Reading a minibinder interface with peptide deformylase

Target, a peptide deformylase from the PVC group of bacteria: MLRQKAVEVTTVTAEIHELAKEMLETMHVEGGVGLAAEQVGRTERMFIVDIPVDSDVGDDGVRENPAVDMPLVFINPKITGHTDDVQIGPEGCLSFPDIFANVERWYEVDAQYIDLDGFPKTIHAKGLLARAIQHELDHLNGILLVDRMSHVKKVALSGKLKRLVKETKKAL

Starting binder, 80 residues: RRLRLADDAGFIAADPLAFVRRLLRRFGRRIDGLERFRRLIARMEELRRRKLFKRYRRLSYEVVDAFAEEFLRALARAAQ

Predicted starting complex, target first:
Amino acid sequence: MLRQKAVEVTTVTAEIHELAKEMLETMHVEGGVGLAAEQVGRTERMFIVDIPVDSDVGDDGVRENPAVDMPLVFINPKITGHTDDVQIGPEGCLSFPDIFANVERWYEVDAQYIDLDGFPKTIHAKGLLARAIQHELDHLNGILLVDRMSHVKKVALSGKLKRLVKETKKAL
Amino acid sequence: RRLRLADDAGFIAADPLAFVRRLLRRFGRRIDGLERFRRLIARMEELRRRKLFKRYRRLSYEVVDAFAEEFLRALARAAQ
Repeated sequence: MLRQKAVEVTTVTAEIHELAKEMLETMHVEGGVGLAAEQVGRTERMFIVDIPVDSDVGDDGVRENPAVDMPLVFINPKITGHTDDVQIGPEGCLSFPDIFANVERWYEVDAQYIDLDGFPKTIHAKGLLARAIQHELDHLNGILLVDRMSHVKKVALSGKLKRLVKETKKAL
Repeated sequence: RRLRLADDAGFIAADPLAFVRRLLRRFGRRIDGLERFRRLIARMEELRRRKLFKRYRRLSYEVVDAFAEEFLRALARAAQ
């Protein structure tokens, strides 16, 4: 499941609406700002994003995505463009006993998707929203967090992390 | 209704220190060396409360890195 690519949604049904609602509730309970259907054992090519206004600010306190209304449901999303600027920030993975690392992502991306009403949409995203879109799209494409960690951090963690995950699952 | 998360679920939090708080809550009393981060988190919360967002964000990344390294070392000690 983890490395499998998600399956495109051909029709936005009532079942898709219910899945999106349940994913939002699940994400909010867990304290996240994004969640892909794969993370709840589904195969649909969709994810949700809901970023609090207070978290959509850059270093200067100015909103980065002021025209975007949350929550967002992305169905069949695709990144269509990006600028060259990058950002580094924390992302986690529950597979490695709540392990997290700072991950490099594009600062700005353009994306296309289908919304819950079945309409094609485009979005230009910056900052945490751009990070969330890239993170969740990785899940839909079967890309794991460890594939995105910096080379130095990955080398330091890979051997010990695999052993510790195995031991802590048995101990905890 | 809440869905069951897969064991391999990735996670992005609105606050970089959310991961640190989560792990301190679950493991802080069980694993030596992690308690000092509670005081550091409290100081970081003061920066956020004072709306010193640039300083908060920069220092939070440093705290995330330091905690991740200490957490892994602590797990290694517990595993022998």

The binder's N-terminal loop runs from target E22 and T26 past Q39, pairs with the backbone of target G92 and L94, and sets I12 against target V33 and H135. Binder helix 1 covers target P90 and F100, while helix 3 reaches target D59 and N102. All structures and effects here come from a prediction model, and real binding may differ.

Each mutant is compared with the baseline, the best design so far. Residues belong to the binder unless marked as the target's.

The loop edit F11W outperforms the starting design in silico and becomes the baseline. Tryptophan keeps the backbone hydrogen bond to target G92 but gives up packing on target G31 and G32. The benefit may lie elsewhere, as A14 now bonds to target S55 and F27 meets target F100.

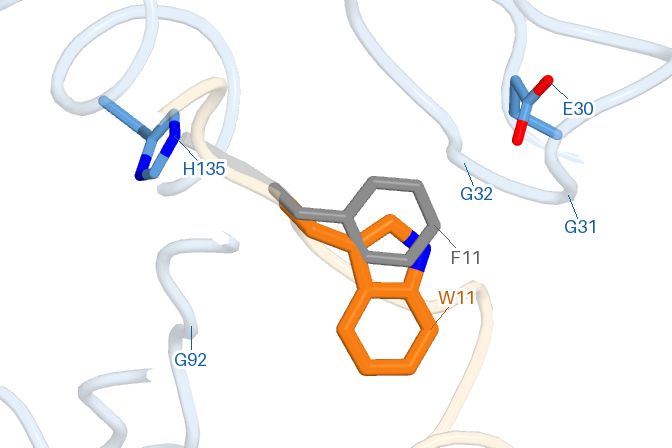
F11W, with the old side chain gray, the new one orange, and target G31, G32 and G92 blue. Only one of the repeated predictions is pictured each time, with dashes for its possible hydrogen bonds; the description keeps to bonds found in a majority of the models.

R2Q, also in the loop, underperforms by a wide margin. Arginine rested against target V29, and with glutamine the binder cannot be placed reliably. Positive charge may matter near this acidic target helix, but that small contact does not explain so large a loss.

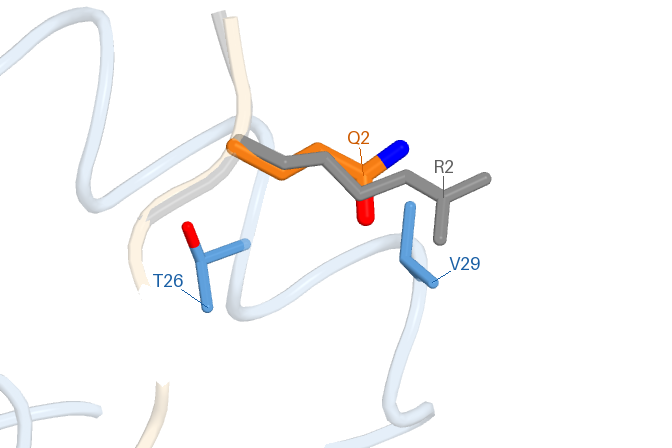
R2Q beside target T26 and V29.

With R22F in helix 1, the binder is predicted to bind more weakly. A hydrogen bond to the backbone of target E30 gives way to packing on target L94. The position seems to prefer a hydrogen bond donor, which a phenyl ring lacks.

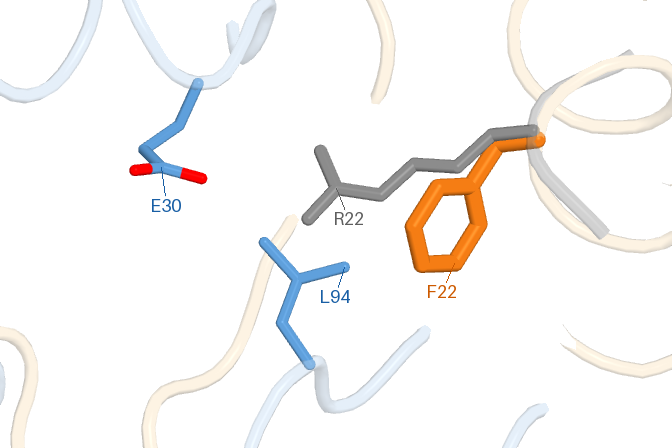
R22F with target E30 and L94.

The loop mutant G10N underperforms in silico. It retains the backbone bond to target Q39 and adds contact with target G92, C93, H135 and H139. A side chain may crowd this recess, so more contact need not mean a better fit.

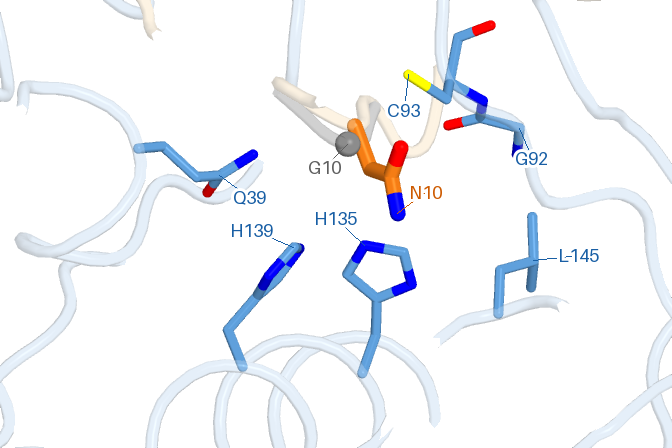
G10N among target Q39, C93, H135 and H139.

A14P is predicted to bind more tightly and is carried forward. This loop residue keeps its backbone bond to target S55, and its packing moves from target P52 to V33. Proline offers a nonpolar ring and restricts the backbone, which may steady the loop just before helix 1.

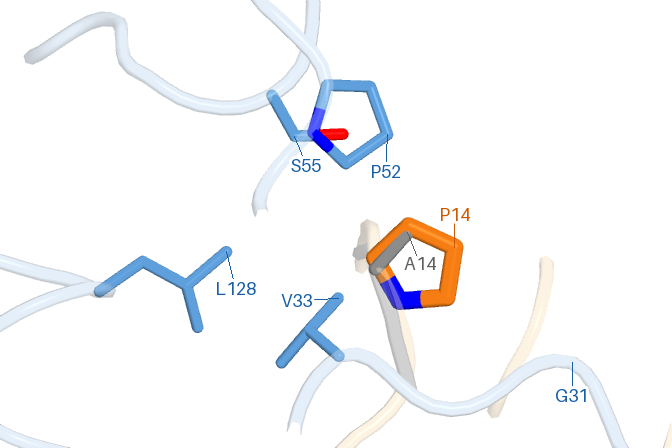
A14P near target V33, P52 and S55.

R1G leaves the prediction about level, and the baseline stands. The terminal residue loses its packing and salt bridge with target E22 but keeps the backbone bond to target E25, suggesting that its side chain is dispensable.

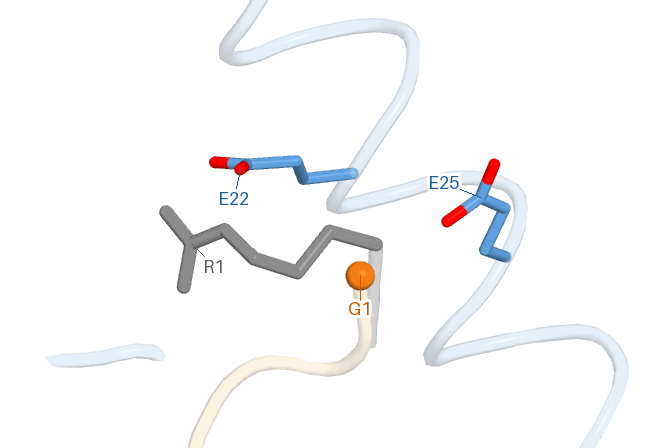
R1G beside target E22 and E25.

Together, A9R in the loop and R57K in helix 3 underperform the baseline. Position 9 trades backbone bonds with target L94 and S95 for contacts with target M1 and L2 and a salt bridge to target E38. K57 still pairs with target D59 but loses arginine's bond to the backbone of target V57. Either edit could be responsible.

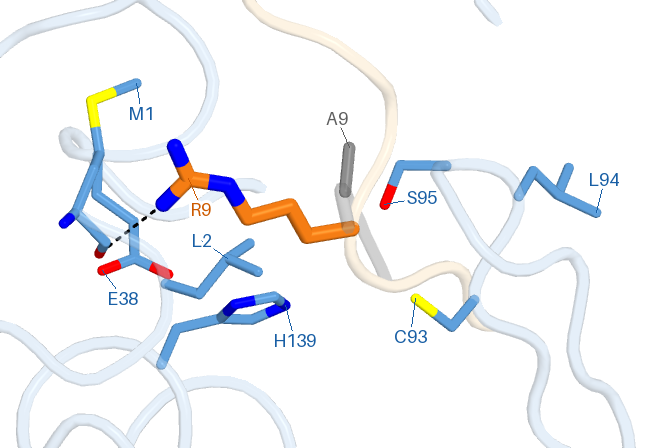
A9R with target M1, L2, E38, L94 and S95.

Weaker binding is predicted for A13W. The loop alanine only grazed target V33 and L128, whereas tryptophan lies against target G31 and L94. Nearby W11 loses its bond to target G31, so the added bulk may disturb its neighbors.

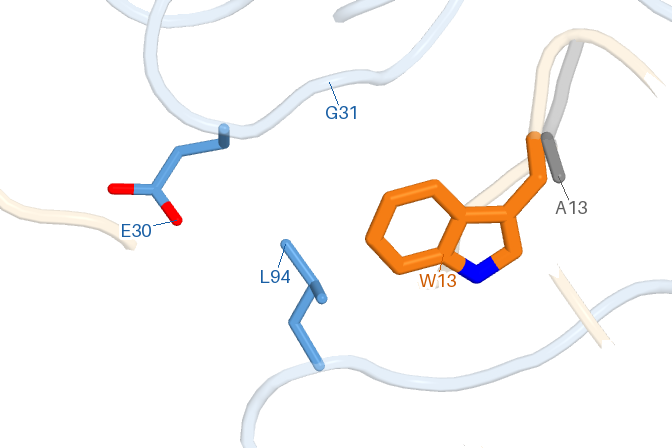
A13W near target E30, G31 and L94.

L75V, in helix 3, performs much like the baseline and is not kept. The shorter side chain loses touch with target L164, a contact that apparently contributes little.

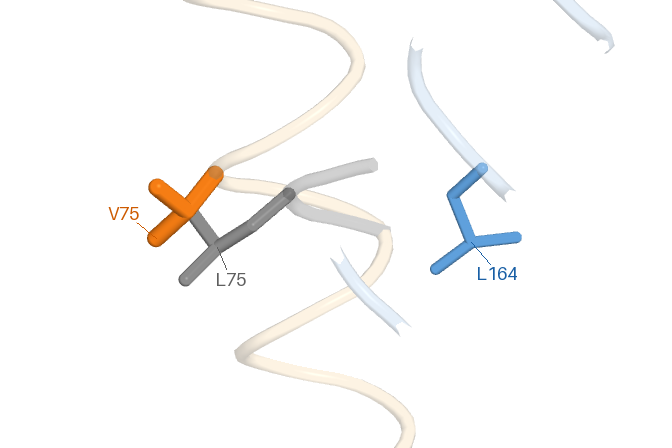
L75V and target L164.

F27V in helix 1 makes little difference in silico and is set aside. The ring lay on target D98 and F100, while valine meets target P97. The new packing may make up for the old.

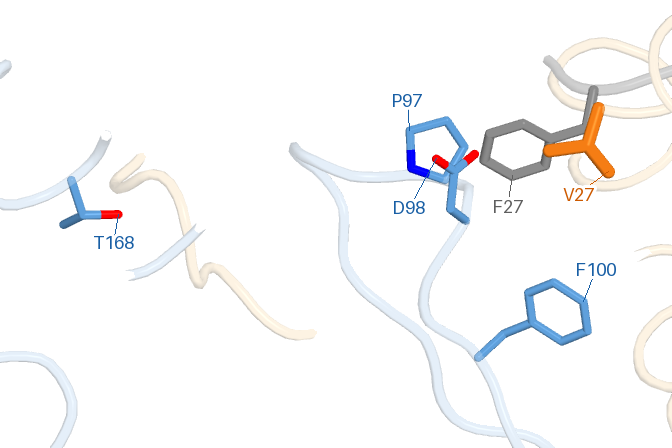
F27V beside target P97, D98 and F100.

The mutant combining F19Y in helix 1 with A79K in helix 3 is predicted to bind more weakly. Tyrosine stays on target P90, E91 and G92 but leaves target F100, and lysine loses alanine's contact with target R163. The hydroxyl may fit poorly, or lysine may be repelled by that arginine; the pair cannot separate these possibilities.

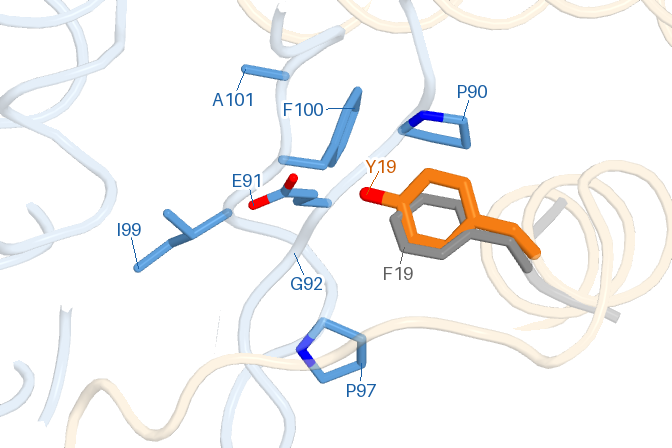
F19Y with target P90, E91, G92 and F100.

F53W and Y61L, both in helix 3, together outperform the baseline by far in silico, and both are carried forward. W53 stays against target D59 and touches target V57 in place of G61. L61 loses tyrosine's hydrogen bond to the backbone of target I88, but still packs there and adds packing on target N102. Better nonpolar fit is a plausible reason, though neither edit can be credited alone.

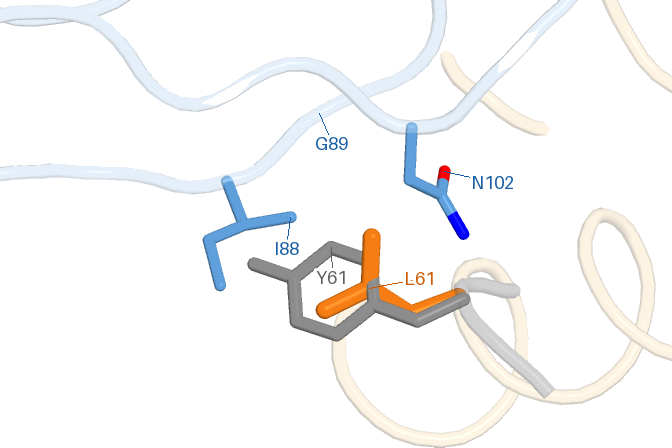
Y61L near target I88, G89 and N102.

F27L roughly matches this new baseline, so phenylalanine stays. Leucine maintains contact with target D98 and F100 and adds target P97. Taken with valine, it suggests that this position accepts nonpolar side chains of several sizes.

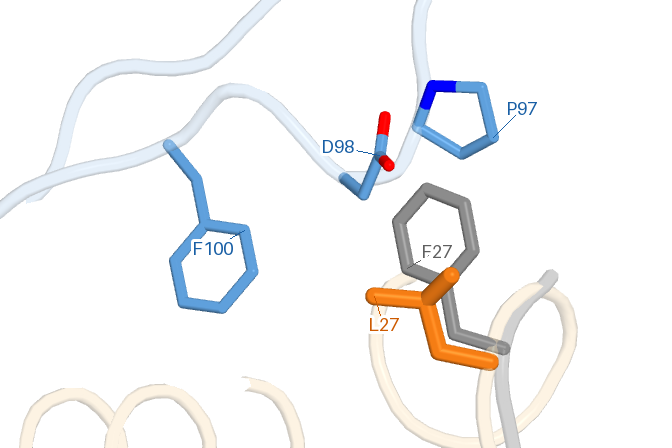
F27L with target P97, D98 and F100.

The loop edits R2Y and W11S jointly underperform in silico. Y2 leaves target V29 and only brushes target T26. S11 keeps the backbone bond to target G92 but loses the contacts tryptophan makes in this baseline with target G31 and L94. The binder shifts, and L3 comes away from target E22 and M23. The result fits a need for R2, although serine may share the blame.

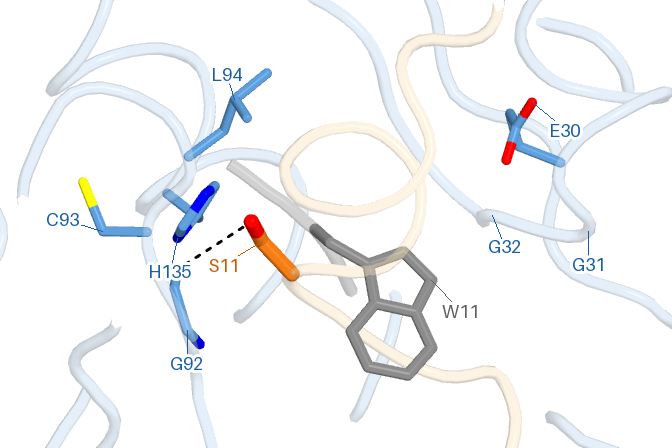
W11S among target G31, G92 and L94.

For R30M in helix 1, predicted binding weakens. Arginine formed a salt bridge with target D98, while methionine finds no lasting partner. That bridge appears to be worth more than any repulsion from nearby target K160.

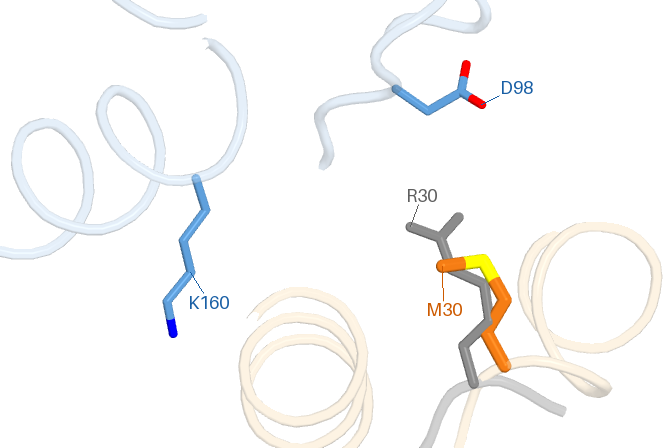
R30M with target D98 and K160.

The loop edit L5M is about neutral in silico and is not adopted. Methionine stays on target E30 and exchanges target L94 for T26 and L35, apparently an even trade between similar nonpolar side chains.

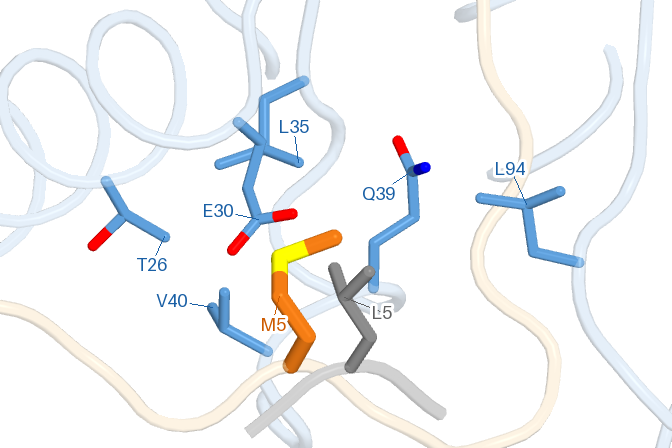
L5M near target T26, E30, L35 and L94.

F19S in helix 1, paired with V64T in helix 3, is predicted to bind far more weakly. Serine still touches target F100 but no longer covers target P90, E91 and G92. T64 keeps target N102 and adds target A101, while the binder's loop loses backbone bonds to target S95 and F96. Removal of the ring is the likelier cause, but it is not tested alone.

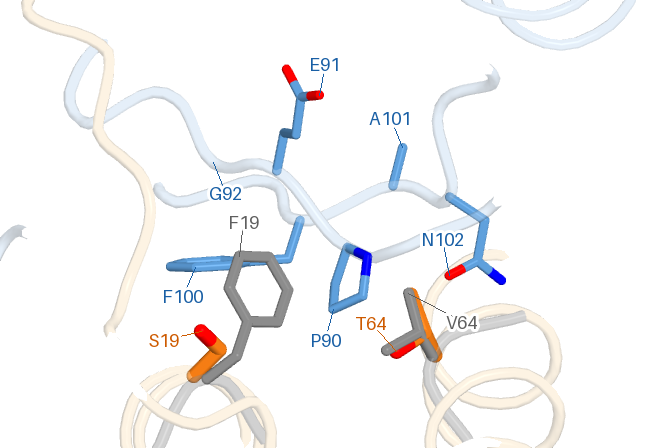
F19S and V64T with target P90, E91, G92, F100, A101 and N102.

The best design overall carries F11W, A14P, F53W and Y61L. It far outperforms the start in silico, and its interface is predicted with confidence.

Final binder: RRLRLADDAGWIAPDPLAFVRRLLRRFGRRIDGLERFRRLIARMEELRRRKLWKRYRRLSLEVVDAFAEEFLRALARAAQ

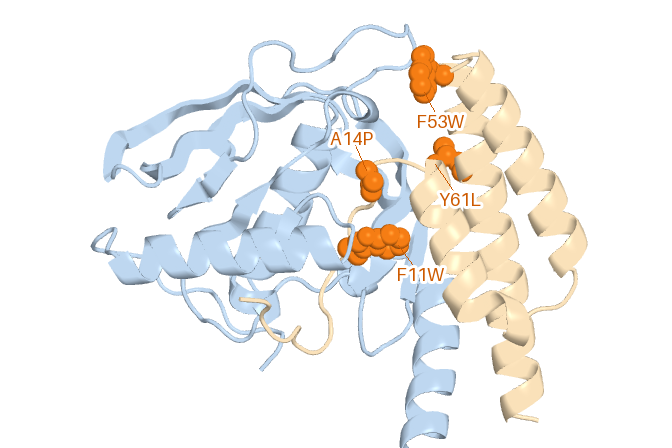
The final complex, with the target pale blue, the binder pale orange and the side chains that differ from the start as orange spheres.

Against this target, the predictions favor a loop that hydrogen bonds through its backbone to target Q39, G92 and L94. That loop does best with small residues at 10 and 13, and perhaps 9, along with tryptophan at 11, proline at 14 and arginine at 2. L3 and I12 supply nonpolar packing, though neither is varied.

In helix 1, the predictions favor arginines at 22 and 30, facing target E30 and D98, and probably phenylalanine at 19, over target P90 and F100. In helix 3, they favor W53 and L61 as a pair, against target V57 and I88. Positions 1, 5, 27 and 75 tolerate the replacements tried. The changes to avoid are adding bulk at the loop's small residues, removing the charge at 2, 22 or 30, and probably putting a polar side chain at 19.